# Substitutions in a nanobody directed at a HicA family toxin

The nanobody covered a largely helical surface of its target, a type II toxin-antitoxin system HicA family toxin from the Bacteroidota/Chlorobiota group. There, acidic side chains and a lysine lay beside a nonpolar patch of methionine, proline and cysteine. Every structure and binding outcome described here came from computation rather than experiment.

Target sequence: MKTRKSKDIQKTLTKKGFVLNPDKDHHKYYCLEVNGKTQAIYTYFSHGKNDYGNALMTAMKKQLKFRDTDKAESYFDCPMSKEMYLEMLRENGDLKIDK

Starting nanobody: QVQLQESGGGLVQPGGSLRLSCAASGFTFSIASMYWVRQAPGEGREWVSVIFWGDGSTYYADSVKGRFTIARDNVKNTLYLLMDSLKSDDTAVYYCAAREKGRGRYGSIDHWGQGTQVTVSS

Predicted starting complex, target first:
């Protein structure tokens, strides 16, 4: 996974279906919401951490349910839209519509 | 020298069909994920479709799902967009875009085409 700035990652998540929940003292949590309903897909950021290198980005890829690095890279580089991401999750059985 | 050259745009009536082509050269097409992007007048860019090089999976914007088909020919280094049941809302400049495996800077597409105009009007 390419190294990314924390601010750029958070901007992408906000544009592509995630909602910030700042209830933790040292962490920002972003949870996926679909039709106003929170899903069990989330990631988090430590305050003061500016750069996410290969190890942290690889962990985030897994938290966001990506099985392919190319798709994860395309999500963060803006080509893969929110709708395309949700379609991937549905195809993989990671999105629970009955909730 | 990398080149992406779109063709096949034009004027078409609502309900009509078009096939867009994007001829690629100067990079390894077979390990690039390929995109169609459109921009209507006065609007931002919309990611229309993608075909990933790895598993060959395809994804579409909800606005075109069921009407548009993305395809690639790795022998001819050509990307296609088959557009059926065209609507006035499909009027835009259509761009071909490429992201190479393991290339590109953070947050960007590696290569863009020049665009081809599609106009859907009676």
């Amino acid at each position: 996974m390419k190294t990314r700035k924390s601010k750029d990652i958070q901007k992408t998540l906000t544009k592509k279906g995630f909602v910030l929940n700042p209830d933790k003292d040292h962490h920002k949590y972003y949870c996926l919401e679909v039709n106003g309903k929170t899903q069990a897909i989330y990631t988090y950021f430590s305050h003061g951490k500016n750069d996410y290198g290969n190890a942290l980005m690889t962990a985030m890829k897994k938290q966001l349910k990506f099985r392919d690095t190319d798709k994860a890279e395309s999500y963060f580089d803006c080509p893969m839209s929110k709708e395309m991401y949700l379609e991937m999750l549905r195809e993989n059985g990671d999105l629970k519509i009955d909730k | 020298q990398v080149q992406l050259q779109e063709s096949g745009g034009g004027l078409v009536q609502p309900g009509g069909s078009l096939r867009l082509s994007c001829a690629a050269s100067g990079f390894t097409f077979s390990i690039a994920s390929m995109y169609w992007v459109r921009q209507a007048p006065g609007e931002g860019r919309e990611w229309v479709s993608v075909i990933f090089w790895g598993d060959g999976s395809t994804y579409y914007a909800d606005s075109v799902k069921g009407r548009f088909t993305i395809a690639r020919d790795n022998v001819k280094n050509t990307l296609y967009l088959l557009m059926d049941s065209l609507k006035s809302d499909d009027t835009a400049v259509y761009y071909c875009a490429a992201r190479e495996k393991g290339r590109g800077r953070y947050g960007s597409i590696d290569h863009w085409g020049q665009g081809t105009q599609v106009t859907v009007s009676s």

Residues were numbered sequentially along each chain, without an antibody scheme. Each mutant was made from the best nanobody so far, termed the template.

## Tyrosine 59 to histidine, arginine 99 to tyrosine

Tyr59 in CDR2 hydrogen-bonded to target Lys71 and Glu91 and lay against Met80, Met84, Glu87 and Met88. Arg99 in CDR3 formed a salt bridge with target Asp77. The mutant's affinity was estimated to be lower than the template's. No reliable pose emerged, but a smaller ring and a lost charge may both have contributed.

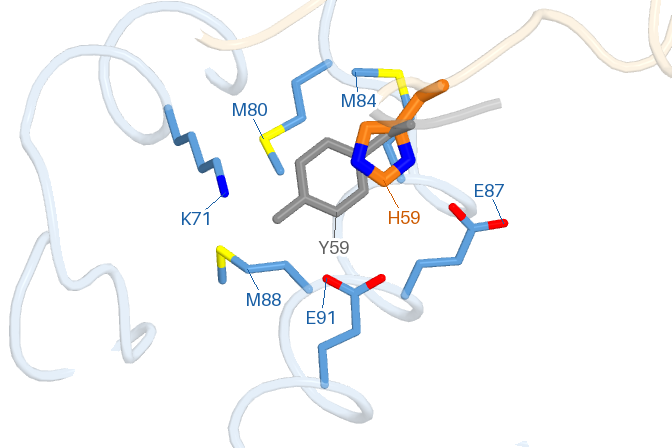
Tyrosine 59 to histidine near target Lys71, Met84 and Glu91, with the old side chain gray, the new orange and target residues blue. Here and below, any dashes link polar atoms that lie close in one sampled model; the text counts only contacts that most of the models share.

## Tryptophan 53 to leucine, glycine 54 to serine, lysine 101 to arginine, arginine 105 to tyrosine

In CDR2, Trp53 hydrogen-bonded to target Asp70; in CDR3, Arg105 grazed target Lys2. Gly54 and Lys101 had no stable partners. The substitutions were expected to improve binding, and this mutant became the template. Ser54 hydrogen-bonded to target Asp68, Arg101 paired with target Asp70, and Phe52 reached target Met80. These gains plausibly outweighed the absence of lasting contacts from Leu53 and Tyr105.

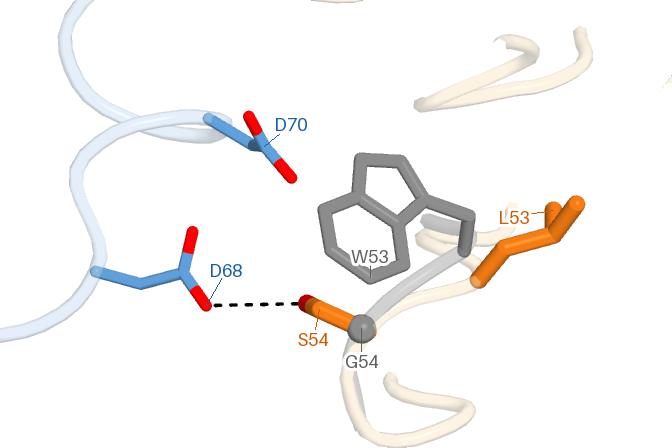
Glycine 54 to serine and tryptophan 53 to leucine near target Asp68 and Asp70.

## Arginine 101 to glutamate, serine 108 to isoleucine

Arg101 formed a salt bridge with target Asp70, while Ser108 in CDR3 lacked a steady partner. The predicted consequence was weaker binding. Neither new residue engaged the target, and glutamate probably suited this acidic surface poorly.

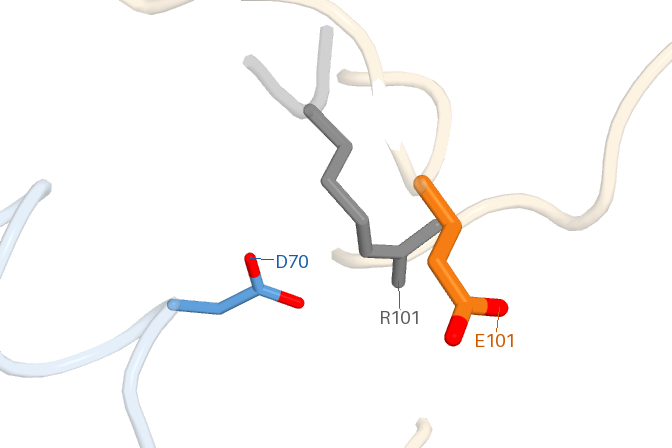
Arginine 101 to glutamate near target Asp70.

## Phenylalanine 52 to arginine, tyrosine 59 to leucine, arginine 99 to asparagine, arginine 101 to valine

Phe52 in CDR2 rested on target Asp70, Lys71, Ser74 and Met80, Tyr59 covered the methionine patch, and both arginines paired with target aspartates. Estimated affinity fell far below the template's. The complex could not be modelled confidently, perhaps because two rings and two salt bridges vanished together.

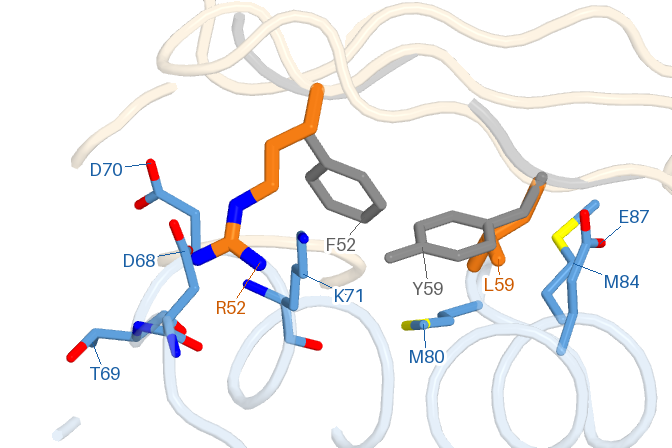
Tyrosine 59 to leucine and phenylalanine 52 to arginine, overlaid on the template pose near target Lys71 and Met80.

## Phenylalanine 52 to tyrosine, arginine 101 to lysine

Both original residues touched target Asp70. The pair was expected to weaken binding greatly. No dependable pose was found; the added hydroxyl may have fitted poorly, or lysine may have failed to replace arginine's salt bridge.

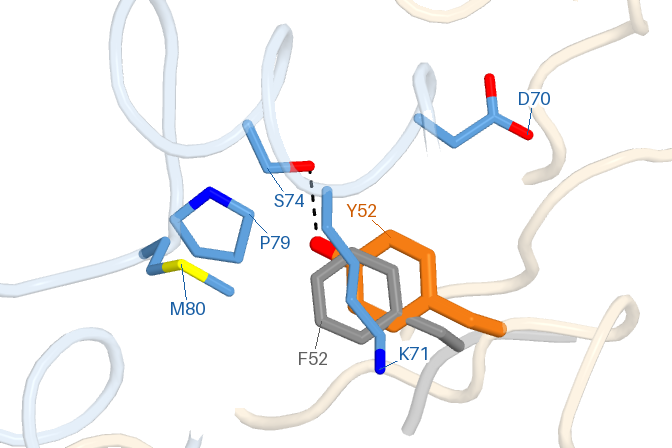
Phenylalanine 52 to tyrosine near target Lys71, Ser74 and Met80.

## Aspartate 55 to arginine, tyrosine 106 to aspartate

Asp55 in CDR2 paired with target Lys71 but sat near the like-charged Asp68. Tyr106 in CDR3 had no stable contact. In the prediction, binding worsened. Arg55 paired with target Asp68 but faced the positive Lys71, Ser54 lost its hydrogen bond, and Asp106 only brushed target Lys2 and Asp77. The reversal apparently exchanged one repulsion for another.

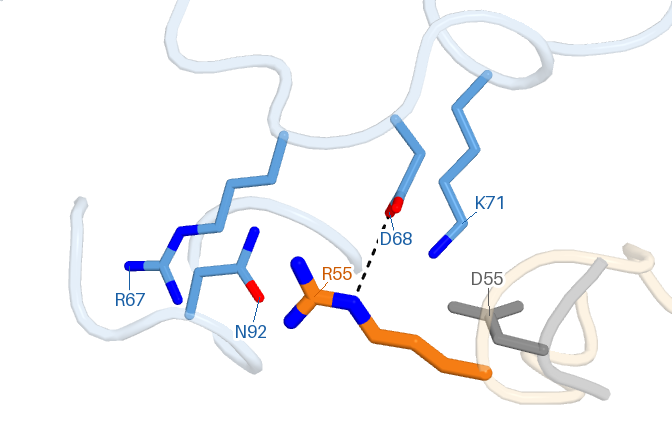
Aspartate 55 to arginine near target Asp68 and Lys71.

## Aspartate 55 to tryptophan, glycine 107 to tyrosine

Asp55 bridged to target Lys71, whereas Gly107 in CDR3 made no lasting contact. The mutant's affinity was estimated to be much lower. Its placement was uncertain, though the lost salt bridge offered one explanation.

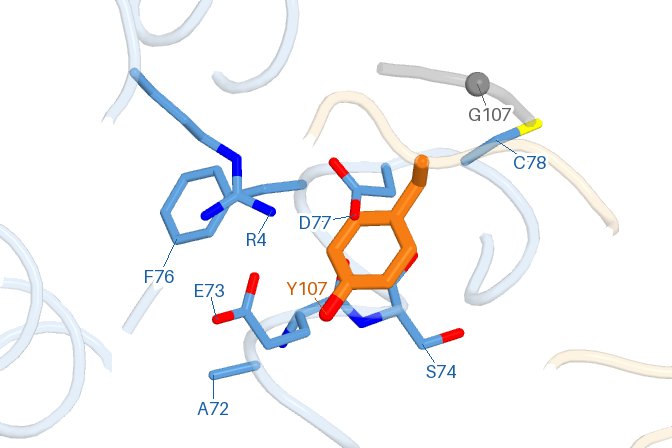
Glycine 107 to tyrosine, overlaid on the template pose near target Glu73 and Asp77.

## Phenylalanine 52 to proline, tyrosine 105 to aspartate

Phe52 lay against the target helix bearing Lys71, and Tyr105 had no steady partner. These substitutions were expected to weaken binding sharply. No reliable complex resulted. Proline may have distorted CDR2, while aspartate added negative charge to a binder facing an acidic surface.

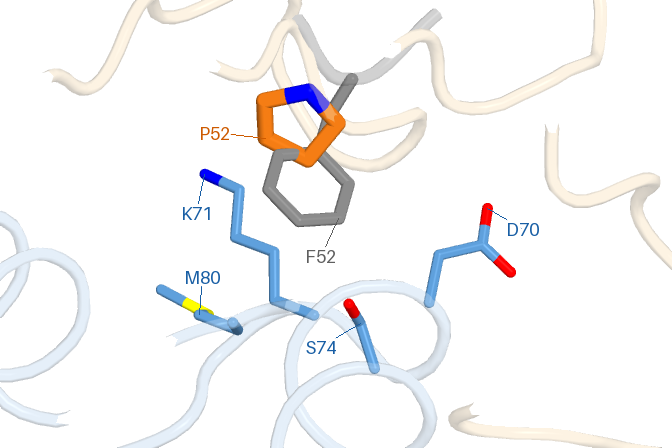
Phenylalanine 52 to proline, overlaid on the template pose near target Lys71 and Ser74.

## Phenylalanine 52 to histidine, aspartate 55 to glutamate

Both original residues contacted target Lys71. The computed consequence was far weaker binding, with no trustworthy pose. Polar histidine probably packed less well than phenylalanine, and the longer glutamate may have misplaced its charge.

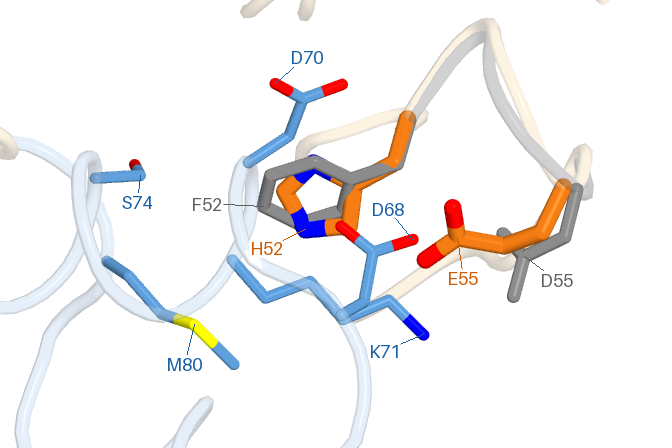
Phenylalanine 52 to histidine and aspartate 55 to glutamate, overlaid on the template pose near target Asp68 and Lys71.

## Phenylalanine 52 to leucine, arginine 99 to glutamate, tyrosine 106 to phenylalanine, glycine 107 to tyrosine

Phe52 rested on the target helix and Arg99 paired with target Asp77; the other two lacked stable contacts. Affinity was estimated to be far lower than the template's. The pose was unresolved, but repulsion between Glu99 and target Asp77 could have compounded the loss of the ring.

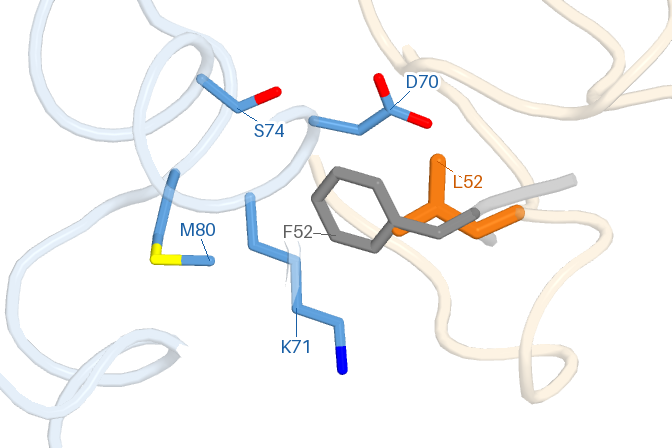
Phenylalanine 52 to leucine near target Lys71, Ser74 and Met80.

## Phenylalanine 52 to threonine, tyrosine 106 to threonine

Of these residues, only Phe52 consistently touched the target, around Ser74. The pair was expected to weaken binding. The nanobody adopted a different pose, with Thr52 against target Pro22, suggesting that the small side chain could not hold the original site.

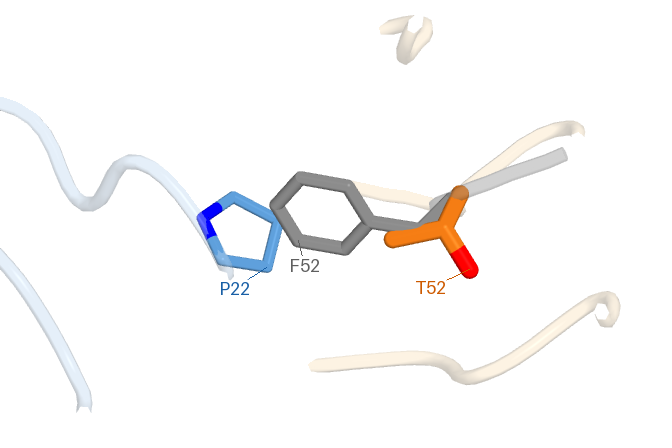
Phenylalanine 52 to threonine near target Pro22, with the template overlaid on the mutant's pose.

## Phenylalanine 52 to tryptophan, aspartate 55 to lysine, glycine 104 to arginine, serine 108 to phenylalanine

Phe52 and Asp55 both met target Lys71, while the two CDR3 residues had no lasting partners. Predicted binding worsened greatly, and no convincing pose emerged. Tryptophan may have been too bulky, and Lys55 may have repelled target Lys71.

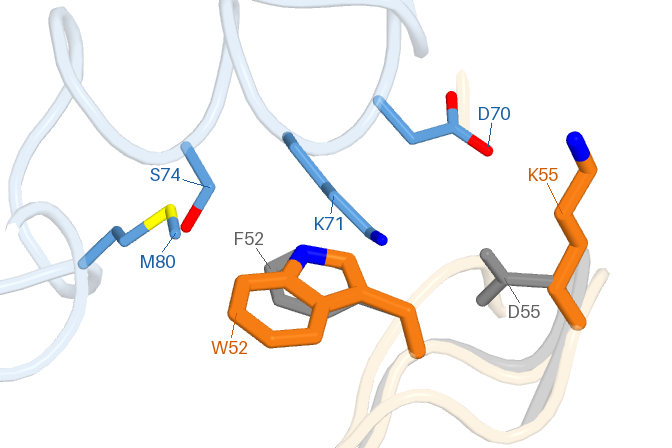
Phenylalanine 52 to tryptophan and aspartate 55 to lysine, overlaid on the template pose near target Asp70 and Lys71.

## Tyrosine 35 to methionine, tyrosine 59 to asparagine

Tyr35 in CDR1 hydrogen-bonded to target Ser74 and leaned on Pro79, while Tyr59 covered the target methionines. The mutant's estimated affinity was much lower. Its orientation was uncertain, plausibly because both rings had helped bury the nonpolar patch.

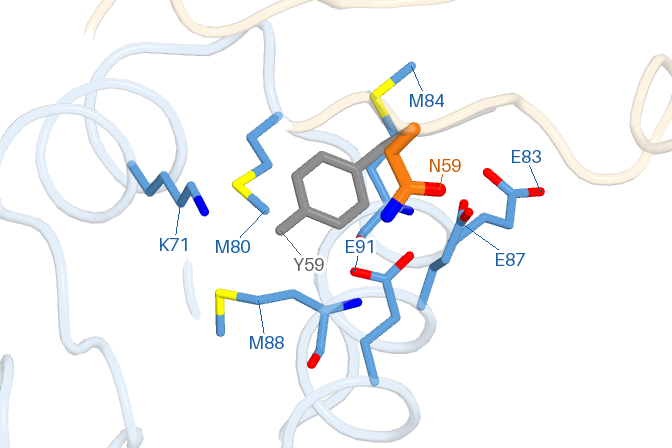
Tyrosine 59 to asparagine, overlaid on the template pose near target Met80, Met84 and Met88.

## Tyrosine 35 to aspartate, phenylalanine 52 to glutamine

Both aromatic residues contacted target Ser74. Their replacement was expected to weaken binding severely. No pose was dependable, and the polar side chains were probably poor partners for target Pro79 and Met80.

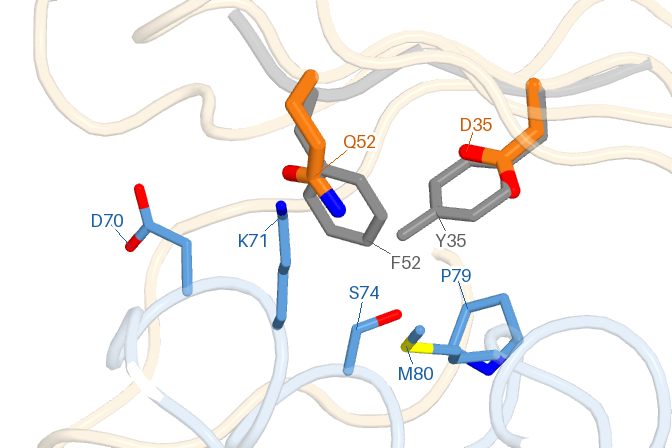
Phenylalanine 52 to glutamine and tyrosine 35 to aspartate, overlaid on the template pose near target Ser74 and Pro79.

## Phenylalanine 52 to glutamate, tyrosine 59 to isoleucine, arginine 99 to histidine, tyrosine 105 to valine

Phe52 and Tyr59 shared target Lys71 and Met80, Arg99 paired with target Asp77, and Tyr105 lacked a stable contact. The modelled consequence was far weaker binding. The complex remained unresolved, likely reflecting losses in both aromatic packing and charge pairing.

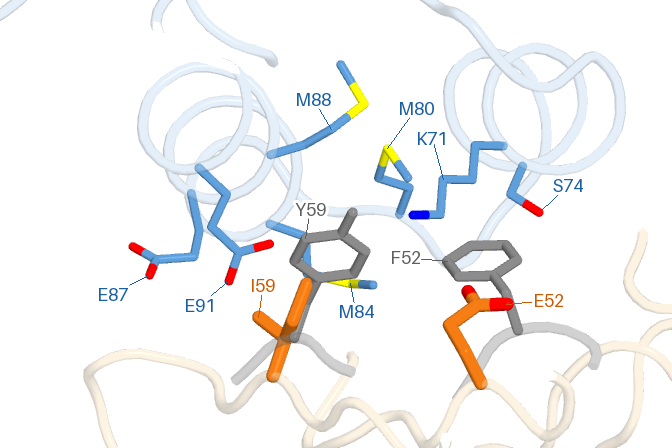
Tyrosine 59 to isoleucine and phenylalanine 52 to glutamate near target Lys71, Met80 and Met84.

## Arginine 101 to histidine, glycine 107 to tryptophan

Arg101 formed a salt bridge with target Asp70, and Gly107 had no steady partner. Affinity was estimated to be far higher, and this mutant became the template. His101 lay against target Asp70 and hydrogen-bonded to it, while Trp107 made no lasting contact. These contacts did not explain so large a gain.

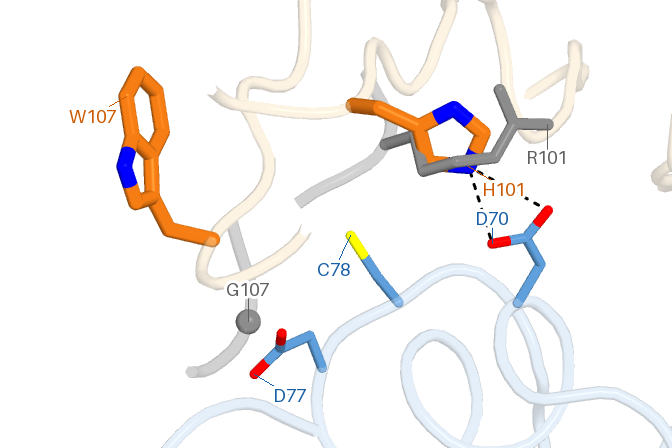
Arginine 101 to histidine and glycine 107 to tryptophan, with target Asp70, Asp77 and Cys78.

## Phenylalanine 52 to alanine, aspartate 55 to glutamate

Phe52 still rested on the target helix, and Asp55 paired with target Lys71. The substitutions were expected to weaken binding greatly. No reliable pose was obtained; alanine probably left the ring's space unfilled.

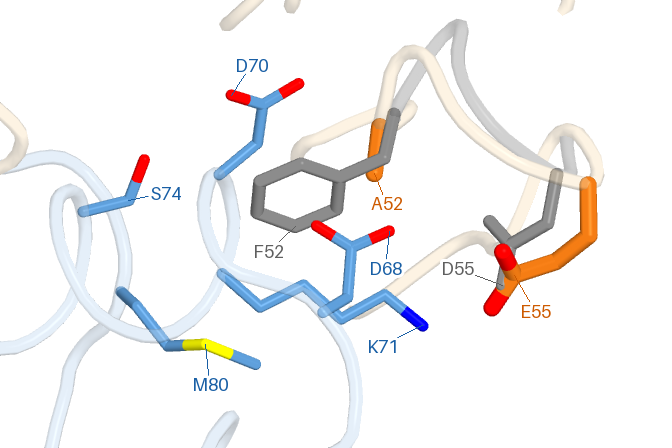
Phenylalanine 52 to alanine and aspartate 55 to glutamate, overlaid on the template pose near target Lys71 and Met80.

## Serine 33 to alanine, histidine 101 to arginine

Ser33 in CDR1 grazed target Ser74 and Pro79, and His101 hydrogen-bonded to target Asp70. Predicted binding improved, and both substitutions were kept. Ala33 had no stable contact, Arg101 regained its salt bridge to target Asp70, and Arg99 came near the like-charged target Lys2. The restored bridge may have helped, which would hint that Trp107 drove the earlier gain, although neither substitution was tested alone.

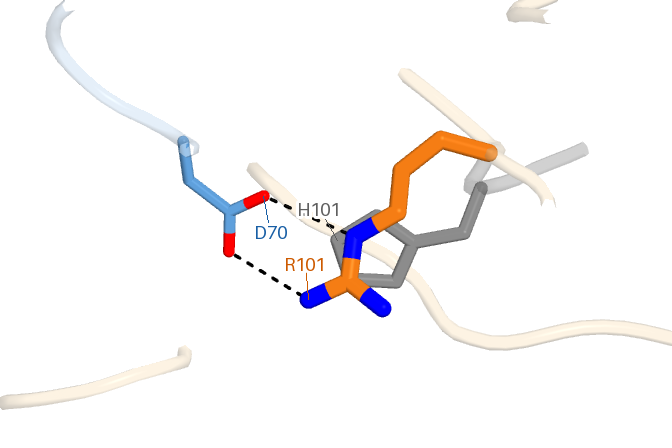
Histidine 101 to arginine near target Asp70.

## The combined substitutions and the target's preferences

This last mutant was the best overall, with predicted binding far stronger than at the start. It carried Ala33, Leu53, Ser54, Arg101, Tyr105 and Trp107. In its confidently modelled interface, Tyr105 now lay against target Thr69, Asp70 and Glu73, and Ser108 hydrogen-bonded to target Lys2.

Final nanobody: QVQLQESGGGLVQPGGSLRLSCAASGFTFSIAAMYWVRQAPGEGREWVSVIFLSDGSTYYADSVKGRFTIARDNVKNTLYLLMDSLKSDDTAVYYCAARERGRGYYWSIDHWGQGTQVTVSS

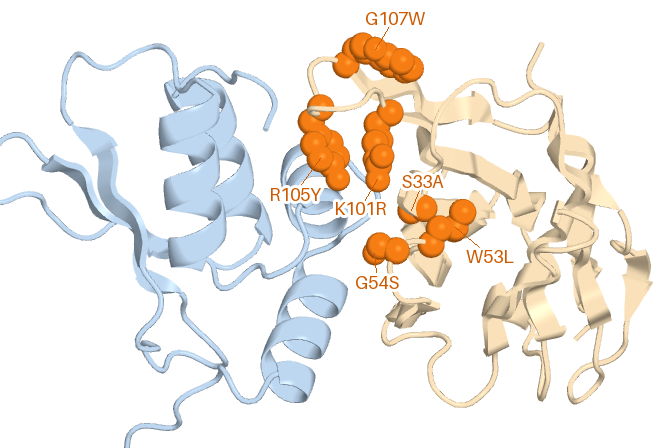
The final complex, with the target pale blue, the nanobody pale orange and side chains differing from the start as orange spheres.

The predictions favored an aromatic core in the binder: Phe52 on the target helix, Tyr59 across the methionines with a hydrogen bond to target Lys71, and Tyr35 and framework Trp47 against target Pro79. Around it they favored complementary polar groups, with Arg99 and Arg101 facing target Asp77 and Asp70, Asp55 facing target Lys71, and Ser54 bonding to target Asp68. Histidine was also accommodated at position 101, and Trp107 accompanied a large gain without an evident contact.

The predictions disfavored acidic residues at binder positions 99 and 101, positive charge at 55, and changes to the core rings. Every mutant that replaced Phe52 fared worse, even with another aromatic residue, although each also carried other substitutions.